The surface that this nanobody covered on its target, an archaeal Archease domain-containing protein, combined a β-strand whose backbone was open to hydrogen bonding with a neighbouring helix and loops. Charged side chains lay there alongside hydrophobic ones. No binding experiments stand behind this account; the structures and outcomes are all predictions.

Target sequence: MKYRLLEHTADAMVEVYGQDLEERFENAAYAMFDQITDLSKVEVKGELKIILDAESREQLLVDFLQELLFVQDLQDFVFSKFEVSTDGKKLEAMCAGEKFDPTKHTKRSIVKGVTYHRLEFDDKQSKVTLLFDV

Starting nanobody: DVQLVESGGGLVQPGGSLRLSCAASGFTLSDYYMGWFRQAPGKEREFIGAISPSLGRKFYAVSVKGRFTISRDNSKNTLYLQMNSLRPEDTAVYYCAADNRSLVIFDEFAYWGQGTLVTVSS

Here is the predicted structure of the unmutated complex.
């Protein structure tokens, strides 16, 4: 219900759903981290506050997801809960999870980045399509 | 200079209640994540709970959920831990902690108090 994987030969392309922009941002972050590990195993033992602004909702979404990947890489942290407030140009988010623990968490894929390629909002169908570089 | 001073520890009977206080100075308490931790002799430090800046979202460890309540009084710059239905296994030194980094890891707060001893014993 939050997202589905689309067929792609090299990378992870997802179709992400949400009734409003905030839910689509939240579910995009969920979809990205679900590629990295099993989010049902990720408890809340820390929280990240993100404040961003951008000139477009596309730029804002990419910047948001890239900030989460930066923290994941730098701090070995995985996120499972996402609360986003945004108007499409300004964003405030509270994202929660814990340090990755290989005795507890499943290794899935490495997400190297998020690209503008194939990034498409579809407001009529309440979705956004993304490509994660895995 | 961030300082945290816990008080209110003591001896209490099983089933009893105790309220701990943590007086903060050198910063505005509501601008920081504030947390409570405890450490029994010979054991690792255990996260009890935390309260977020501004809106005051509360987080609790499973071991204390429903028995312990975190609160704060911003006018006194003081954090509280209300402990109810106390058990002998709650015996520990209790620590107040604070963190204002963009990523806060609940087991790794930046600033710590000296601790206050709570003993739960018949």
């Amino acid at each position: 219900m939050k997202y589905r994987l689309l067929e792609h030969t090299a990378d992870a392309m997802v179709e992400v759903y949400g009734q409003d922009l905030e839910e689509r941002f939240e579910n995009a972050a969920y979809a990205m981290f679900d590629q990295i590990t099993d989010l049902s195993k990720v408890e809340v033992k820390g929280e990240l506050k993100i404040i961003l602004d951008a000139e477009s909702r596309e730029q804002l979404l990419v910047d948001f997801l890239q900030e989460l990947l930066f923290v994941q890489d730098l701090q070995d942290f995985v996120f499972s809960k996402f609360e986003v407030s945004t108007d499409g140009k300004k964003l405030e988010a509270m994202c929660a999870g814990e340090k990755f623990d290989p005795t507890k968490h499943t290794k899935r894929s490495i997400v190297k980045g998020v690209t503008y390629h194939r990034l498409e909002f579809d407001d009529k169908q309440s979705k956004v399509t993304l490509l994660f570089d895995v | 200079d961030v300082q945290l001073v816990e008080s209110g520890g003591g001896l209490v009977q099983p089933g009893g209640s105790l309220r701990l206080s943590c007086a903060a100075s050198g910063f505005t308490l509501s601008d920081y994540y504030m947390g409570w931790f405890r450490q029994a002799p010979g054991k690792e430090r255990e996260f009890i709970g935390a309260i977020s800046p501004s809106l005051g979202r509360k987080f609790y460890a499973v071991s204390v959920k429903g028995r312990f309540t975190i609160s704060r009084d911003n006018s006194k710059n003081t954090l509280y831990l209300q402990m109810n239905s106390l058990r002998p296994e709650d015996t520990a030194v209790y620590y107040c902690a604070a963190d204002n980094r963009s990523l806060v890891i609940f087991d790794e707060f930046a600033y710590w108090g000296q601790g206050t001893l709570v003993t739960v014993s018949s």

Numbering runs sequentially along each chain and follows no antibody scheme. At the start, the binder's CDR3 residues S102, V104 and F106 made backbone hydrogen bonds to target K49, E47 and K45, respectively, while its L103 and I105 rested against target F77. The binder's Y33 and R57 converged on target E47. Each variant was built on, and compared with, the best design so far, called the reference.

The first variant combined R57I, F59W and S102G, and was predicted to bind far worse than the starting reference. In CDR2, R57 had formed salt bridges with target E47 and E83, and F59 had leaned on target V44. The variant could not be placed reliably on the target. Losing the positive charge was a plausible cause, but the changes were not separated, and none was kept.

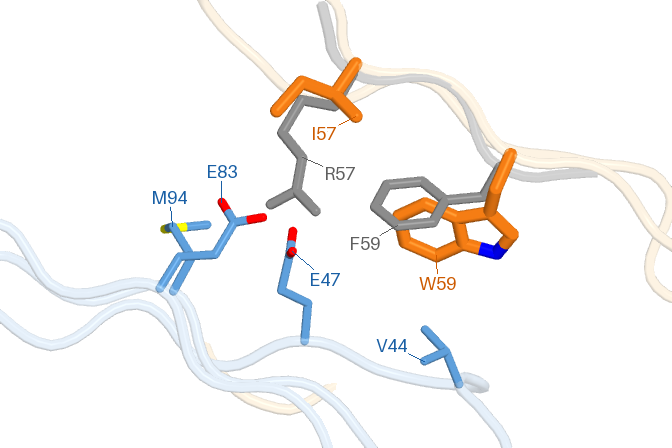
R57I and F59W laid onto the earlier design's pose, with old side chains gray, new ones orange, and target V44, E47, E83 and M94 blue. Each close-up shows one of several predicted models, with close polar atoms joined by dashes; the description keeps to bonds found in a majority of the models.

Predicted affinity after S102I was reduced. Serine had paired its backbone with target K49, whereas the isoleucine variant had no dependable binding position. A side chain branching so near the backbone may have fitted poorly here. Serine stayed.

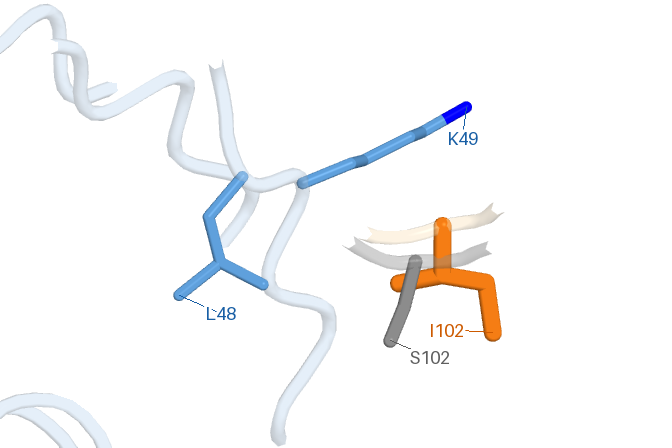
S102I beside target L48 and K49.

Y33H was tried next, in CDR1, and modelled binding rose. Like tyrosine, histidine lay against target E47 and hydrogen-bonded to it, and binder S52 now bonded to that glutamate too. The smaller ring perhaps let these polar groups gather more comfortably around the carboxylate. This variant became the reference.

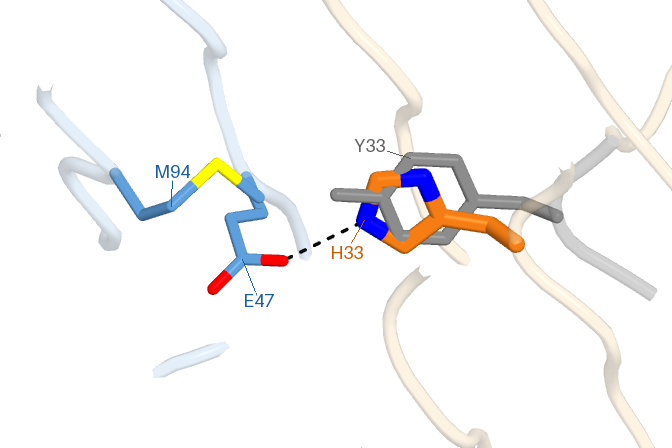
Y33H with target E47 and M94.

A110Q was likely, by prediction, to be neutral for binding. Neither alanine nor glutamine at this CDR3 position kept up any contact with the target, so the added amide apparently had no partner. The change was left out.

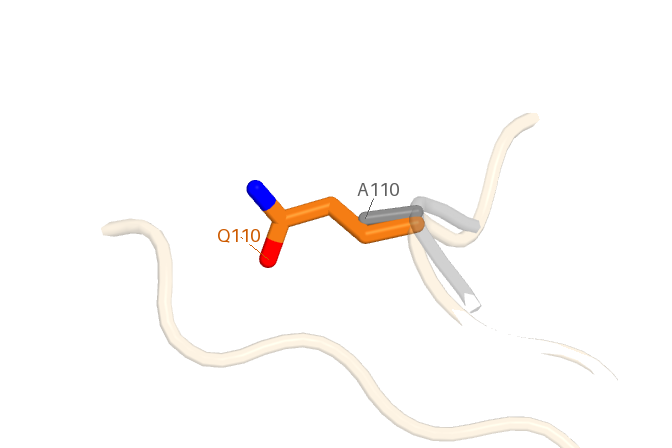
A110Q, with no target residue near enough to be drawn.

In this binder, S102D left computed binding about the same. Aspartate preserved the backbone hydrogen bond to target K49 but formed no salt bridge with it, a reminder that nearby opposite charges need not pair. Binder I105 regained a contact with target K99 seen in the starting design. The reference stood.

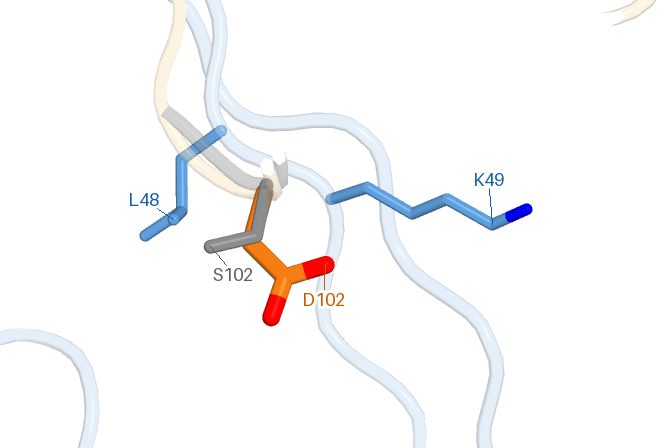
S102D next to target L48 and K49.

Set against the reference, the combination of L29F, R101S and S102Y was predicted to bind better. Y102 gave up the backbone bond to target K49, but settled against target L48 and hydrogen-bonded to E67 on the target's helix. Binder L103 gained contact with target F79, while binder S52 lost its bond to target E47. Positions 29, in CDR1, and 101, in CDR3, had no lasting target contact before or after. Tyrosine thus offered the most visible explanation, although the other changes could have helped by shaping the loops. All three were carried forward.

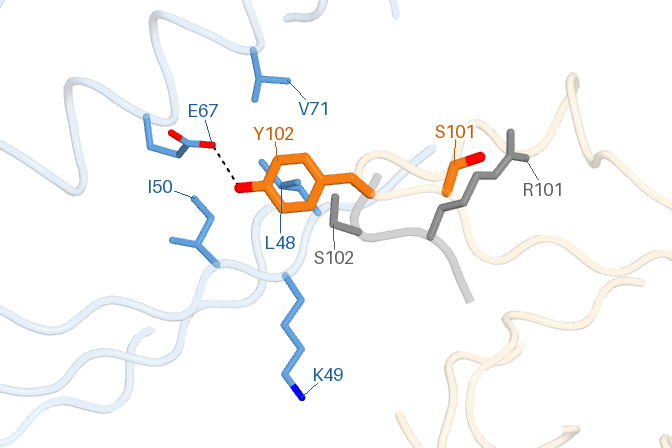
S102Y and R101S with target L48, K49, I50, E67 and V71.

After S52R, R57L and Y102F together, expected affinity was greatly reduced. In CDR2, S52 had only grazed target E47; arginine there formed salt bridges with target E47 and E83 and pressed against M94. L57 lost those same interactions and merely brushed target E83. F102 recovered the backbone bond to target K49 but lost tyrosine's hold on L48 and E67, and binder L103 left target F79. The relocated charge evidently could not offset everything surrendered, and the variant was dropped.

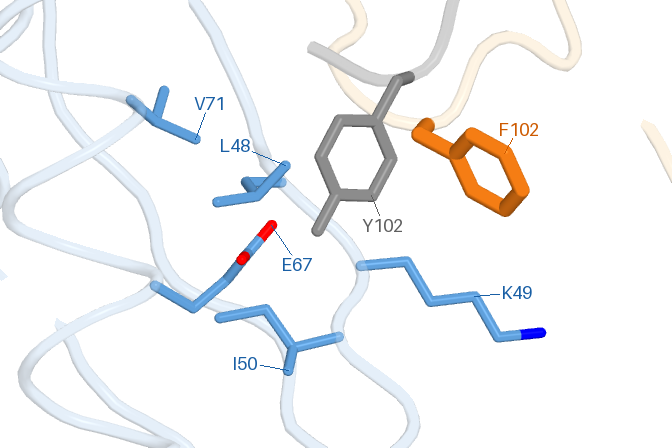
Y102F near target L48, K49, I50, E67 and V71.

With L55G, in CDR2, binding rose according to the prediction. Neither leucine nor glycine touched the target steadily, so local contacts did not explain the result. Elsewhere, binder E108 gained a salt bridge to target K99, and binder L103 came away from target L48. Glycine can adopt backbone angles that other residues resist and may have relaxed the loop. This became the new reference.

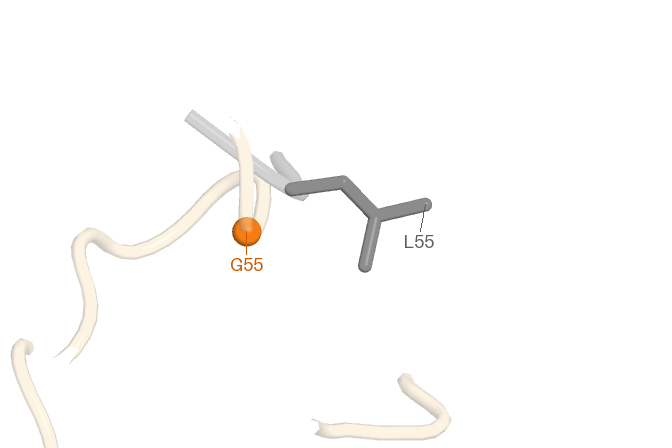
L55G, with no target residue within drawing distance.

Y102F on its own was predicted to be detrimental to binding. Phenylalanine still rested on target L48 but, lacking the hydroxyl, lost the hydrogen bond to target E67, along with the packing there. Binder L103 returned to target L48, and the bridge from binder E108 to target K99 disappeared. Because the two side chains differ by a single oxygen, this comparison suggested that the polar tip mattered. Tyrosine was retained.

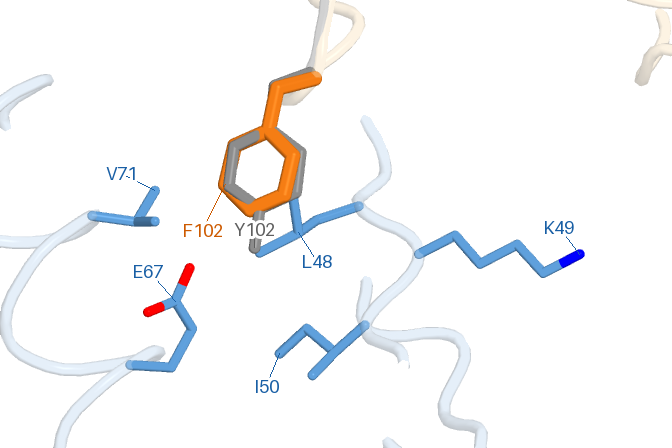
Y102F among target L48, K49, I50, E67 and V71.

In this binder, F59M, Y102P and L103I together sharply reduced modelled binding. F59 had covered target V44 and E47, Y102 had reached target L48 and E67, and L103 had nestled among target Q75, F77 and F79. No trustworthy arrangement emerged for their replacements. Proline restricts the backbone and isoleucine branches earlier than leucine, so CDR3 may have been distorted, though no single change could be blamed. The reference was kept.

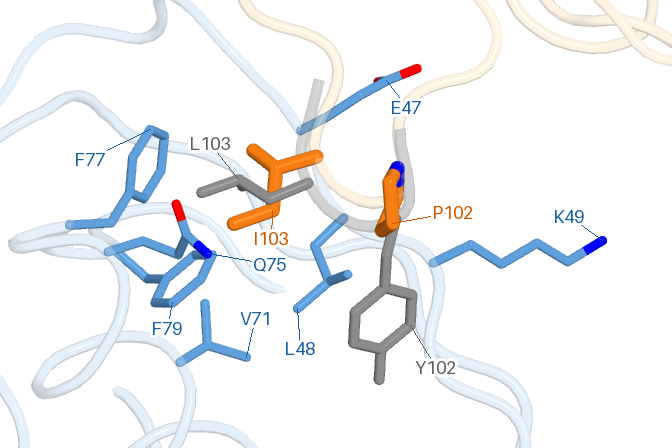
L103I and Y102P with target E47, L48, K49, V71, Q75, F77 and F79.

Compared with the reference, L103F came out far worse in predicted binding. The ring kept leucine's contacts with target Q75 and F77 and added E47, L48 and V71, but lost F79. Next door, binder Y102 exchanged its hydrogen bond to target E67 for a backbone bond to target K49. The bulkier residue probably shifted the loop, so touching more of the target did not mean fitting it better. Leucine remained.

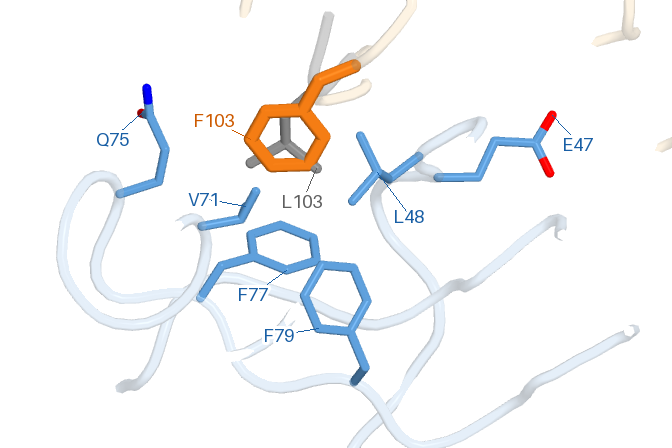
L103F with target E47, L48, V71, Q75, F77 and F79.

Computed affinity after Y102V was lower. Where tyrosine had spanned target L48 and E67, valine only skimmed target E47, L48 and K49, although binder L103 regained contact with L48. Valine was presumably too short to reach the helix, and it had no hydroxyl to offer. The change was not adopted.

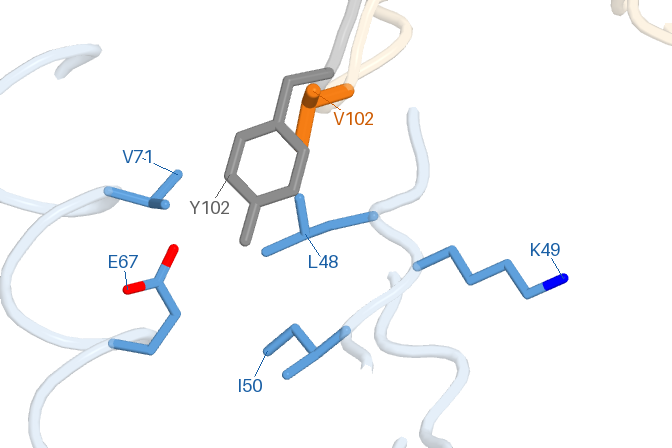
Y102V alongside target L48, K49, I50, E67 and V71.

R57L was then tried alone, and binding dropped steeply in the model. Leucine maintained arginine's contact with target M94 but could not replace its salt bridge to target E47. A new contact between binder F106 and target V44 did not compensate. This pointed to charge as arginine's main contribution, consistent with both earlier combinations that removed it. R57 stayed.

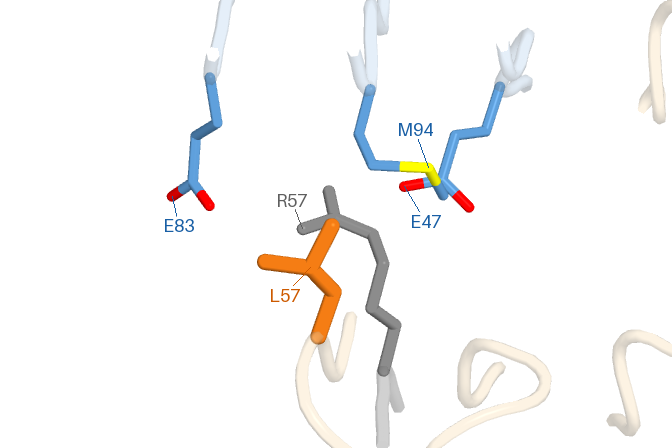
R57L with target E47, E83 and M94.

Y102F, V104N and F106Y together were expected to be strongly detrimental to binding. V104 and F106 had paired with the target backbone at E47 and K45, and F106 had also lain over target K45 and G46. The variant's position on the target was too uncertain to read contacts from. Y102F had already been unfavourable alone, and the more polar residues at 104 and 106 may have unsettled the pairing, but their share was unknown. None was carried forward.

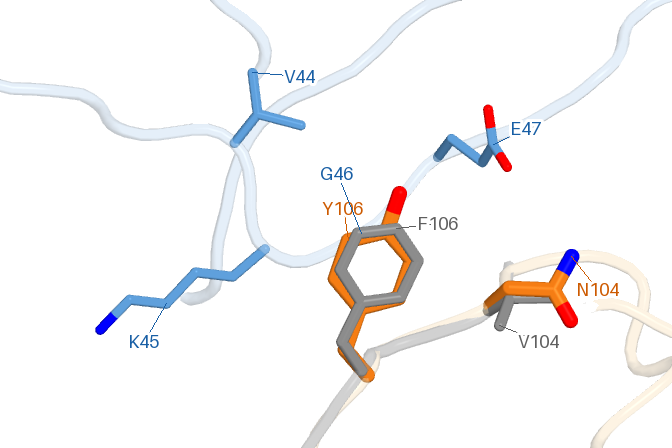
F106Y and V104N along target V44, K45, G46 and E47.

In this binder, L103G greatly weakened predicted binding. Glycine removed the side chain that had sat among target Q75, F77 and F79, and no reliable complex was obtained. An unfilled hydrophobic patch and a more flexible loop were both reasonable explanations. The reference was unchanged.

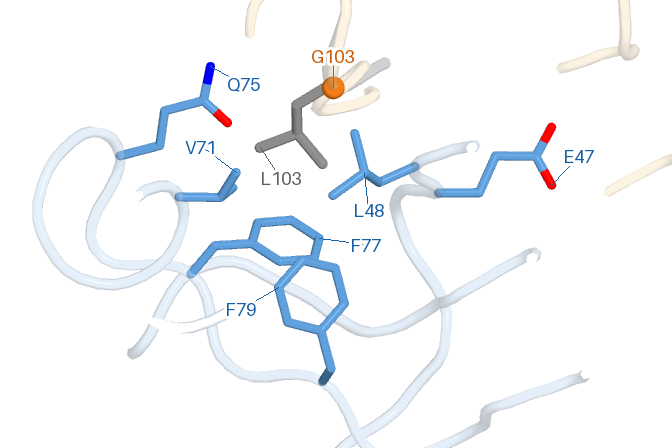
L103G with target E47, L48, V71, Q75, F77 and F79.

The best design overall was the reference established with L55G, which also carried L29F, Y33H, R101S and S102Y. It was predicted to bind far better than the start, and its interface was modelled with moderate confidence.

Final nanobody: DVQLVESGGGLVQPGGSLRLSCAASGFTFSDYHMGWFRQAPGKEREFIGAISPSGGRKFYAVSVKGRFTISRDNSKNTLYLQMNSLRPEDTAVYYCAADNSYLVIFDEFAYWGQGTLVTVSS

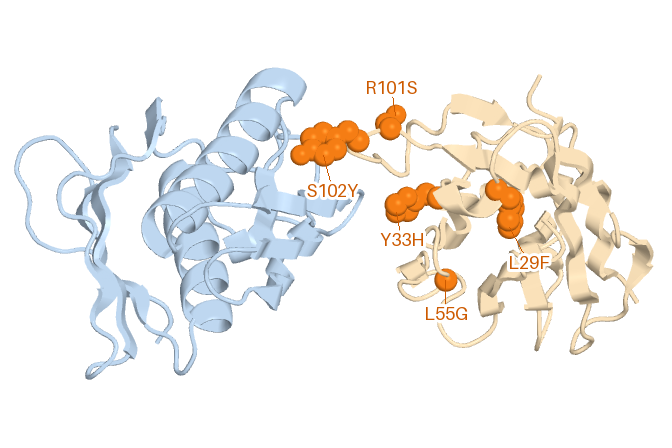
The whole final complex, with the target pale blue, the binder pale orange and the side chains that differ from the start as orange spheres.

Against this target, the predictions favoured a CDR3 that paired its backbone with target E47 and K45 through V104 and F106, with I105 against target F77 and K99, and E108 bridging to that lysine. They preferred leucine at binder position 103, apparently sized for the patch at target Q75, F77 and F79, and tyrosine at 102, with a ring for target L48 and a hydroxyl for E67. Around target E47, they favoured binder histidine at 33 and positively charged arginine at 57, with F59 packing alongside and glycine at 55 away from the contacts. The choices to avoid were a neutral hydrophobic residue at 57, phenylalanine or glycine at 103, and β-branched side chains or a ring without its hydroxyl at 102.